# Fitting a helical minibinder to a copper amine oxidase N-terminal domain

How does a helix grip a surface made largely of strands and loops? Such a site mixes greasy side chains, which favor burial, with backbone groups and charges, which need partners once water is displaced. Here the target is a copper amine oxidase N-terminal domain-containing protein from Candidatus Cryosericum hinesii, and the binder has 64 residues in three helices.

Target sequence: MVLQIGNSKFTVNGASTTLDSPPVIKNGRTLVPIRAIIEALGGTVGWDGTARKATVTLGSTTIELWIGKNAAKVNGVSKPIDSTNAKVVPEIINGRTMLPLRFVSENLGCSVVWAAATKTITITYQP

Starting binder: QNYYTKKERQRNALMAAIFADVGFYKEDKGDKESSRVLFEAALMYARRAGNKRFVREIEEILAR

The predicted pose of the binder on its target:
Amino acid sequence: MVLQIGNSKFTVNGASTTLDSPPVIKNGRTLVPIRAIIEALGGTVGWDGTARKATVTLGSTTIELWIGKNAAKVNGVSKPIDSTNAKVVPEIINGRTMLPLRFVSENLGCSVVWAAATKTITITYQP
Amino acid sequence: QNYYTKKERQRNALMAAIFADVGFYKEDKGDKESSRVLFEAALMYARRAGNKRFVREIEEILAR
């Protein structure tokens, strides 16, 4: 599936691609409430309140993230949330689990391409 | 009704997040020209979304 976004168009494929809470910038990274995005792509987001853990599943990929922890598991393998900034962690903001957009998109098999000539971002999910 | 409904504001919020995210990526790669264009687009969408905190955060980035 291809998402194409430009200045003269702000259409995103599918009516369910919205954010139900504002994104924030923290530690030079973008955090988003990701449930709506993951579900629109056909995945699921689980929450374990005791462990304070979010589990994102899409296709064959499972990502486990812990609130306040700078490491995650991607298909059982431990990875840093941000290899250059240890302060970047998942957070709860306004009752929503906020996840680093870059980490989630990169580990779900998404390619993100910026085309300067057309001022477009193309996001491709290839399961 | 204002020009942007709640659903439209939420869509603009997603657009702002995506452009800002790619803006940081290009900054990390040293592509300052693309980074600036991307943050300017993110600012436009953040304003349409009514996200005052996000607008201020992007404005601070562009002032660097």

Nothing here is measured in a lab: structures and outcomes alike are computed predictions. Each mutant makes two edits to the best design so far and is compared with it, so an outcome belongs to the pair.

## Q10->L/F54->M

Binder Q10, in the first helix, lies against target T18 and L19, sharing a backbone hydrogen bond with L19. Binder F54, in the third, covers target P23, V24 and I25. With these edits, the binder is predicted to hold the target less firmly, so both are dropped. No reliable pose emerges. Flexible methionine may be a poor substitute for a flat ring, though losing the glutamine could also be responsible.

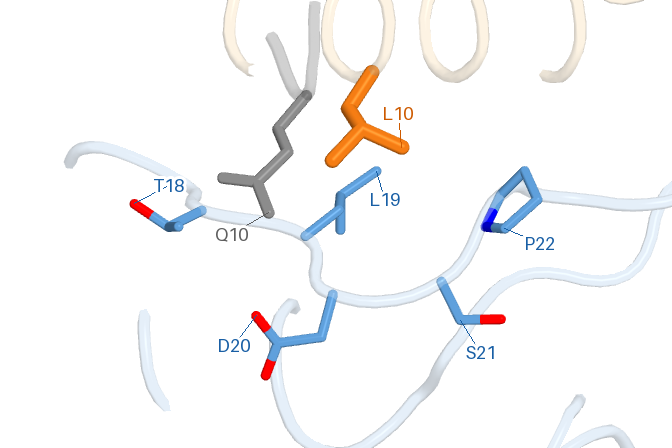
Q10->L near target T18, L19 and D20, with the old side chain gray, the new one orange and target residues blue. In every panel, a dashed line is a polar contact in that particular model; some don't hold up in repeat predictions, and the text doesn't count them.

## Y25->R/K26->M

In the first helix, binder Y25 rests on target R102, and binder K26 on target W114. The edits leave the predicted hold tighter, and this mutant becomes the best design so far.

Binder R25 touches target R102 and V112 and hydrogen-bonds to S105, while binder M26 stays on the tryptophan. Two arginines side by side risk repulsion, but binder D28 now forms a salt bridge to target R102, taking over from binder D21. That may ease the crowding of charge, and uncharged methionine plausibly suits an aromatic face. Binder R11 loses touch with target F10.

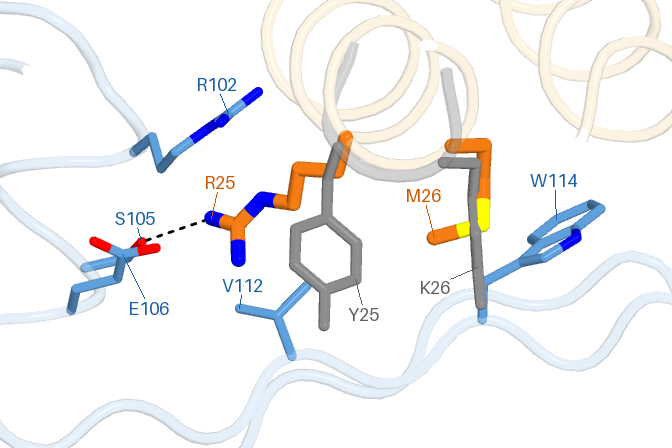
Y25->R/K26->M among target R102, S105, V112 and W114.

## L14->F/A20->T

Along the same helix, binder L14 touches target T17 and L19, and binder A20 only grazes target T30. In a word, the prediction is neutral, and neither edit is kept. Binder F14 extends to target M1 and T18, binder T20 hydrogen-bonds to target T30, and binder Q10 picks up target D20. Extra contacts alone evidently need not improve the prediction.

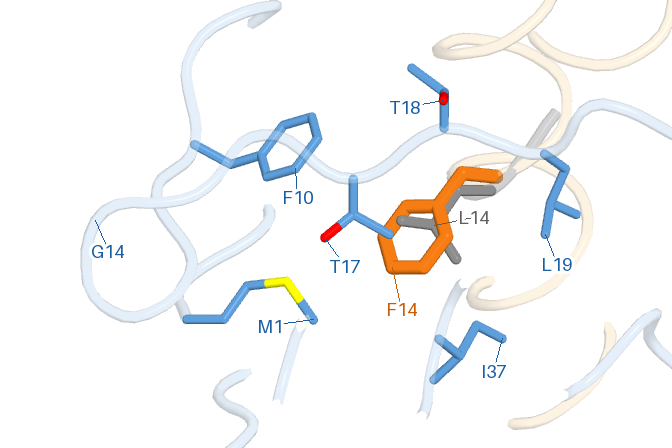
L14->F near target M1, T17, T18 and L19.

## A17->F/N51->L

Binder A17 sits against target P23, and binder N51, in the loop before the third helix, against target P22. Under these edits, predicted binding is far worse, and both are discarded. The model cannot place the binder confidently. A phenyl ring may not fit where a methyl group meets the proline, although the loop edit could contribute.

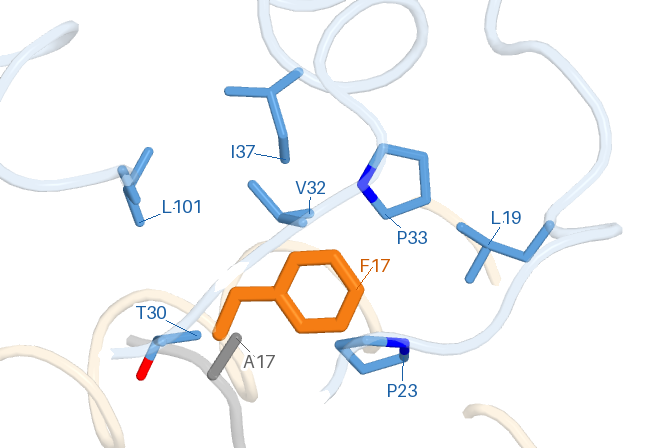
A17->F near target L19, P23, T30 and V32.

## L14->F/I61->T

Binder L14 contacts target T17 and L19, while binder I61, late in the third helix, leans on target I25. When the edits are introduced, the modelled complex is essentially no different, and they are not retained. The new ring again reaches target M1 and T18. Binder T61 scarcely meets target I25, and binder D21 stops packing against target R102. Either these changes matter little or they cancel.

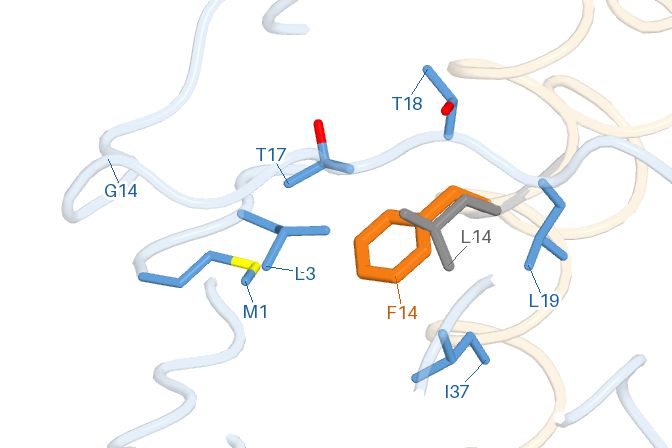
L14->F beside target M1, L3, T17, T18 and L19.

## S34->D/I61->T

Binder S34, in the second helix, touches and hydrogen-bonds to target W114; binder I61 rests on target I25. With this pair, the binder is predicted to hold about as firmly, so the best design so far stands. Aspartate preserves both interactions with the tryptophan, probably because it too offers an oxygen acceptor. Binder R11 regains target F10. Threonine again loosens the contact at binder position 61, suggesting that it is peripheral.

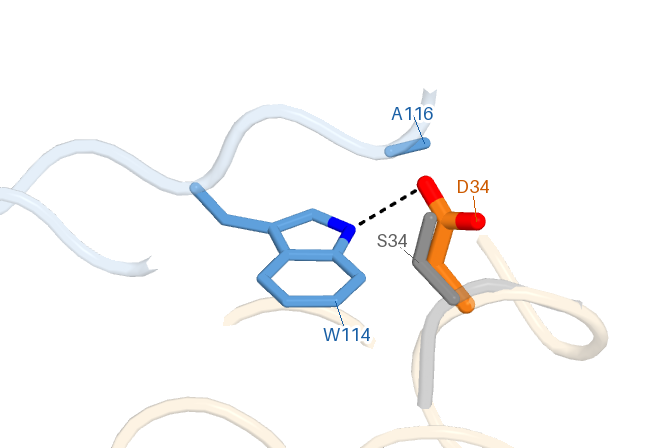
S34->D beside target W114 and A116.

## R11->H/F19->K

In the first helix, binder R11 only brushes target A15 and T18, whereas binder F19 lies against target I5 and I121. The edits leave the computed hold tighter, and both are carried forward.

Binder H11 contacts target K9 and F10 and hydrogen-bonds to the backbone of target F10 and T17. Binder K19 keeps only target I121, and binder I18 gains target F10, while binder D21 loses its packing on target R102. A compact polar ring satisfying backbone groups is an appealing explanation, but the lysine's share is unknown.

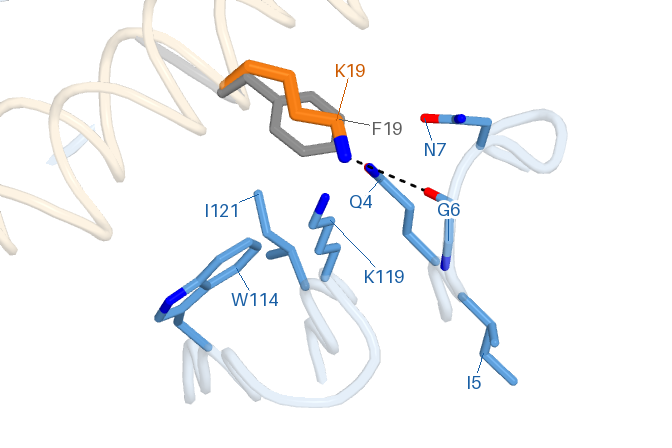
F19->K near target I5, G6, K119 and I121.

## A20->I/F54->L

Binder A20 is barely within reach of target T30, and binder F54 spans target P23 through I25. The predicted verdict is much worse, and neither edit survives. There is no trustworthy pose to inspect. Leucine may cover that stretch less well than phenylalanine, or isoleucine may crowd the target's threonine without offering it a hydrogen bond.

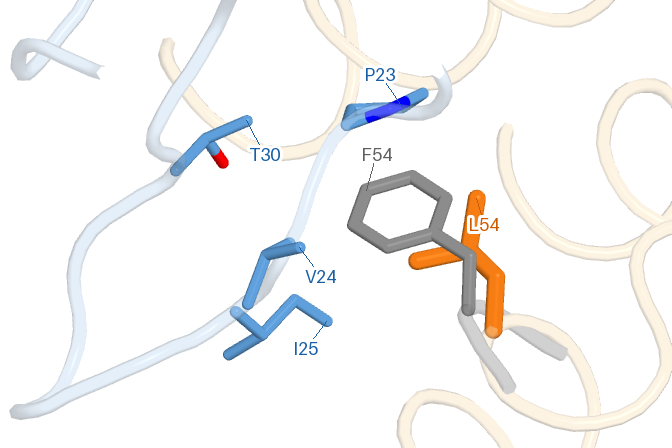
F54->L by target P23, V24, I25 and T30.

## L14->F/A20->T with H11 and K19 in place

Binder L14 now touches target F10 as well as T17 and L19, and binder A20 still just skims target T30. Under these edits, predicted binding is better, and the mutant becomes the best design so far.

Binder F14 lies across target T17, T18 and L19, and binder T20 hydrogen-bonds to target T30. Contacts from binder I18 to target F10 and from binder R53 to target V24 disappear. The same pair was neutral earlier, so its value appears to depend on the background. Perhaps nearby binder H11 helps seat the ring, but the contacts do not settle this.

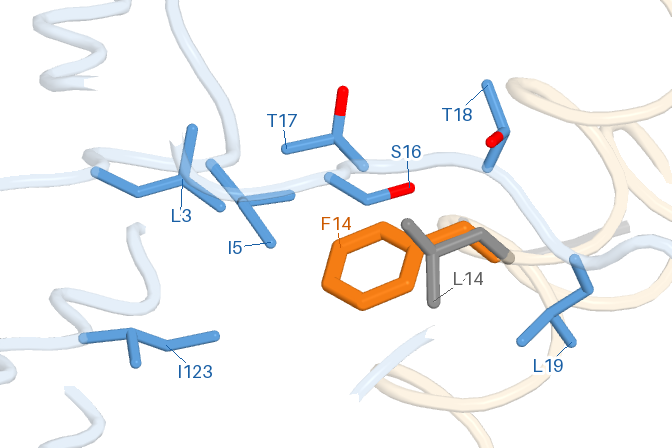
L14->F among target L3, I5, T17, T18 and L19.

## I18->L/L38->I

Binder I18 nestles among target I5, L101 and I123, and binder L38, in the second helix, contacts target W114 and I121. When these isomers are swapped, the modelled complex is much weaker, and the swap is abandoned. Binder L18 keeps its partners and adds target I121, but binder I38 loses that residue and binder V22 loses target W114. Overall greasiness is unchanged, so the likely issue is shape: where a side chain branches affects how it packs.

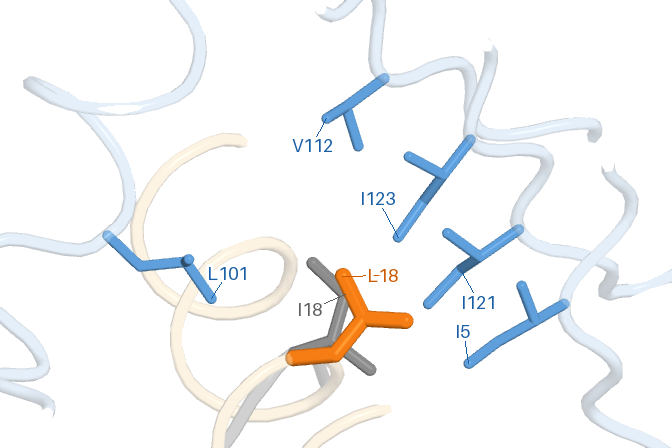
I18->L among target I5, L101, I121 and I123.

## S34->D/N51->A

Binder S34 hydrogen-bonds to and rests on target W114, and binder N51 touches target P22. With these edits, the expected grip is about as firm, and they are not adopted. Aspartate again reproduces the serine's interactions, while binder A51 nearly loses the proline. That loop contact seems dispensable, which hints that A17->F was the greater problem in A17->F/N51->L, though leucine there might behave differently.

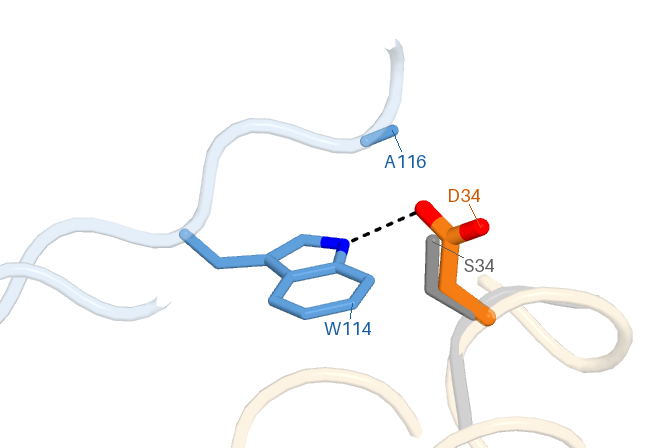
S34->D next to target W114 and A116.

## F14->Y/M26->L

Binder F14 covers target T17, T18 and L19, and binder M26 lies on target W114. The edits leave the predicted hold far looser, and both are set aside.

Binder L26 stays on the tryptophan, but binder Y14 shifts to target F10, L19 and I37. Binder H11 loses its hydrogen bonds to target T17, and binder A13 leaves target L19. New contacts from binder D21 to target R102 and from binder Y45 to the target N7 backbone do not compensate. The added hydroxyl may displace the ring and unsettle its neighbors, although the leucine cannot be excluded.

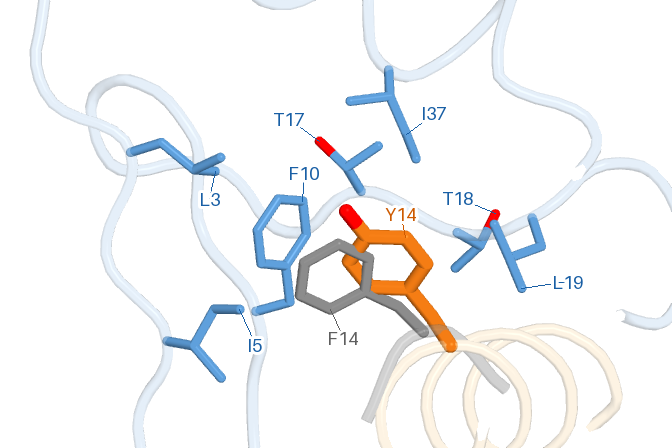
F14->Y near target F10, T17, L19 and I37.

## Q10->V/V37->D

Binder Q10 meets target T18 and L19, and binder V37, in the second helix, contacts target W114 and K119. The prediction, in short, is far worse, so neither edit stays. No dependable pose is found. Valine is a poor helix former and could disturb the backbone bond to target L19. Aspartate, despite the nearby lysine, may be costly to bury against a tryptophan.

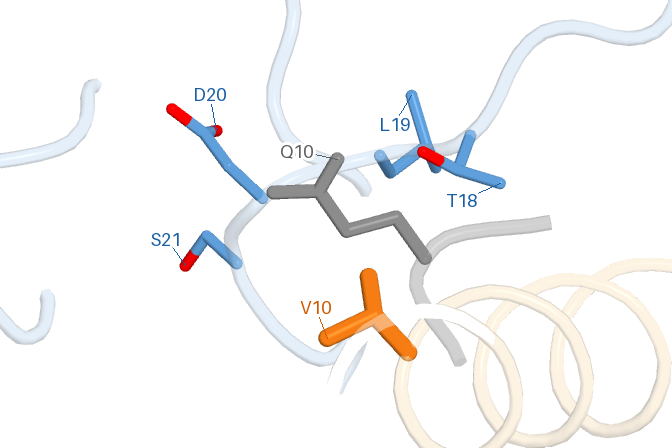
Q10->V near target T18, L19, D20 and S21.

## F14->A/A17->G

Binder F14 lies over target T17 through L19, and binder A17 abuts target P23. Under this pair, computed binding is much worse, and the best design so far is unchanged. The binder's placement becomes uncertain. Both edits remove nonpolar surface, and glycine also tends to destabilize helices, so lost packing and a floppier helix are both plausible causes.

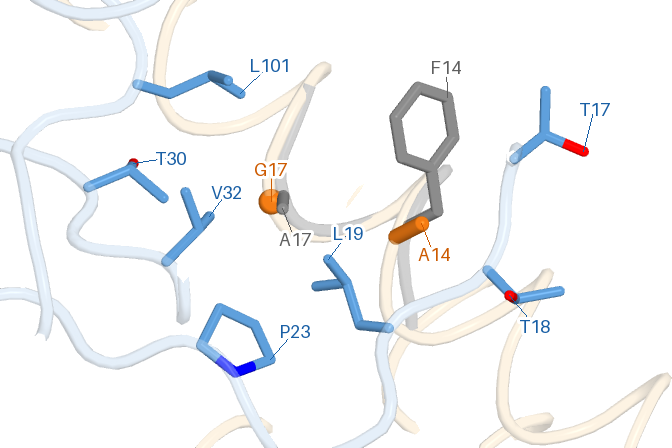
F14->A/A17->G laid onto the earlier design's pose, near target T17, T18, L19 and P23.

## M15->W/F54->I

Binder M15, in the first helix, touches target I5 and F10, and binder F54 sits on target P23, V24 and I25. When these edits are introduced, the predicted complex is far weaker, and they are rejected. No convincing pose results. Tryptophan may be too bulky for the methionine's space. Methionine, leucine and isoleucine at binder position 54 have now each accompanied a lost pose, which suggests that the ring matters.

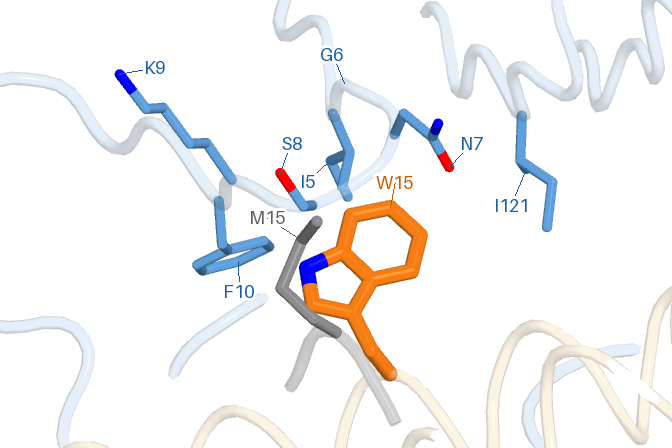
M15->W near target I5, G6, F10 and I121.

## V22->A/R53->T

Binder V22 contacts target W114 and I121, while binder R53, in the third helix, just grazes target V24. With these edits, the binder is predicted to hold far less firmly, so they are left behind.

Binder A22 reaches only target I121, and binder T53 has no steady partner. Binder F14 gains target I37, but binder M15 leaves target I5, and hydrogen bonds from binder H11 to target T17 and binder S34 to target W114 are lost. Trimming the valine may open a gap that lets the binder shift.

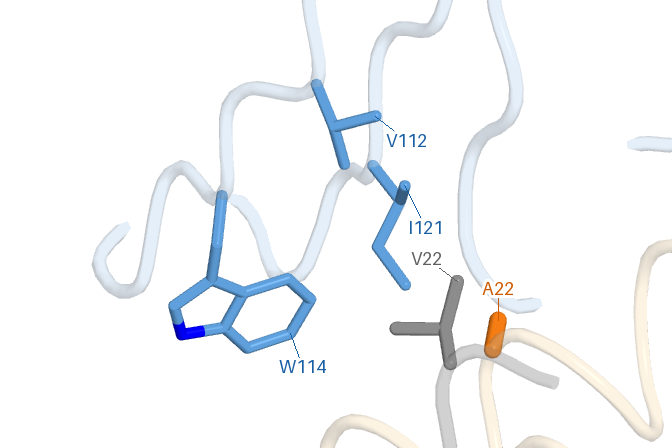
V22->A beside target V112, W114 and I121.

## D21->N/E57->D

Binder D21 touches target L101, hydrogen-bonds to the target R102 backbone and shares a backbone-mediated bond with target T30. Binder E57, in the third helix, rests on target I25 and bonds to its backbone. The edits leave the modelled hold much looser, and neither is kept.

Binder N21 retains target T30 and L101 but loses R102, and binder D57 hardly reaches target I25. Binder R25 also leaves target R102 and binder N51 leaves target P22, though binder F14 gains target F10. Charge and reach probably explain it: an amide is a weaker acceptor than a carboxylate, and aspartate is one carbon shorter than glutamate.

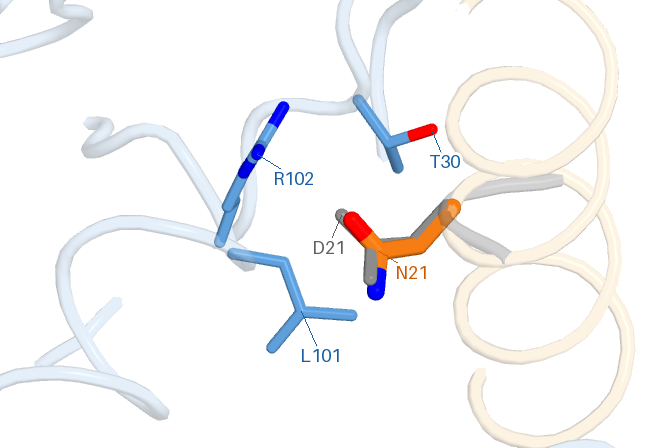
D21->N among target T30, L101 and R102.

## Q10->A/F24->Y

Binder Q10 adjoins target T18 and L19, and binder F24, in the first helix, lies against target I25, G28 and R29. Summed up, the prediction is far worse, and both edits are dropped. No pose is modelled with confidence. The hydroxyl may lack room against the target's loop. Alanine favors helices, so if binder position 10 is responsible, the glutamine side chain itself probably matters.

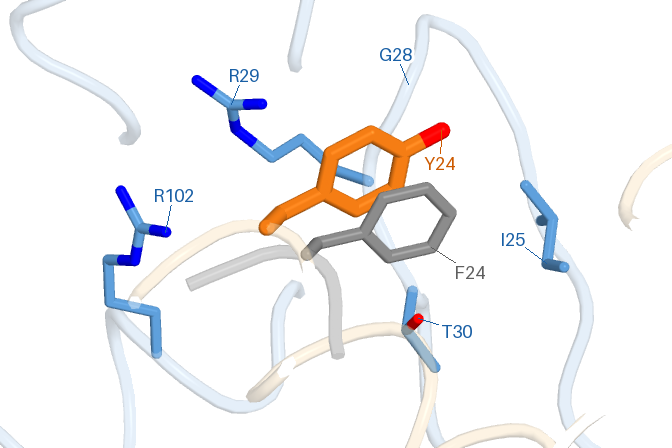
F24->Y near target I25, G28, R29 and T30.

## What this target wants from a binder

The best design overall carries R11->H/L14->F/F19->K/A20->T/Y25->R/K26->M. It ranks far above the start, and its predicted interface is confident.

Final binder: QNYYTKKERQHNAFMAAIKTDVGFRMEDKGDKESSRVLFEAALMYARRAGNKRFVREIEEILAR

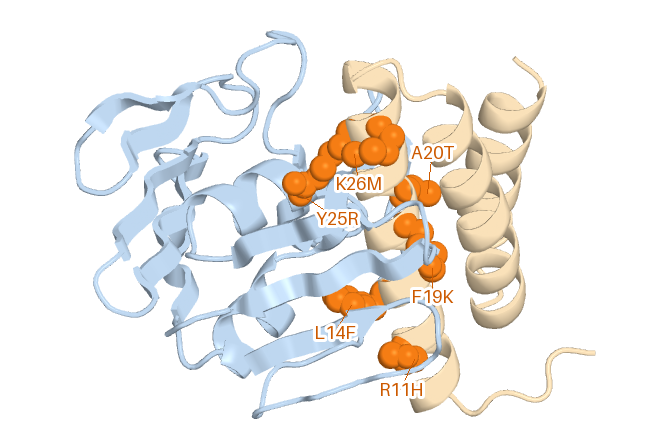
The final complex, with the target pale blue, the binder pale orange and side chains that differ from the start as orange spheres.

The predictions favor a first helix with closely fitted nonpolar side chains: binder F14 over target T17 through L19, M15 against target I5 and F10, a small A17 at target P23, and I18 by target L101 and I123. Binder V22, M26, V37 and L38 surround target W114, while binder F24 and F54 present rings to the region around target I25.

They also favor polar groups with specific partners: binder Q10 at target L19, H11 at target T17, T20 at target T30, and R25 at target S105. Binder carboxylates complete the set, with D21 and E57 bonding to target backbone and D28 pairing with target R29 and R102. Binder positions 34, 51 and 61 tolerate aspartate, alanine and threonine, respectively.

Since edits came in pairs, the warnings are provisional. The predictions disfavor replacing binder Q10 or F54, resizing A17, shrinking V22, enlarging M15, adding hydroxyls to F14 or F24, and neutralizing D21 while shortening E57. Even exchanging leucine and isoleucine in the binder's nonpolar contact patch is best avoided.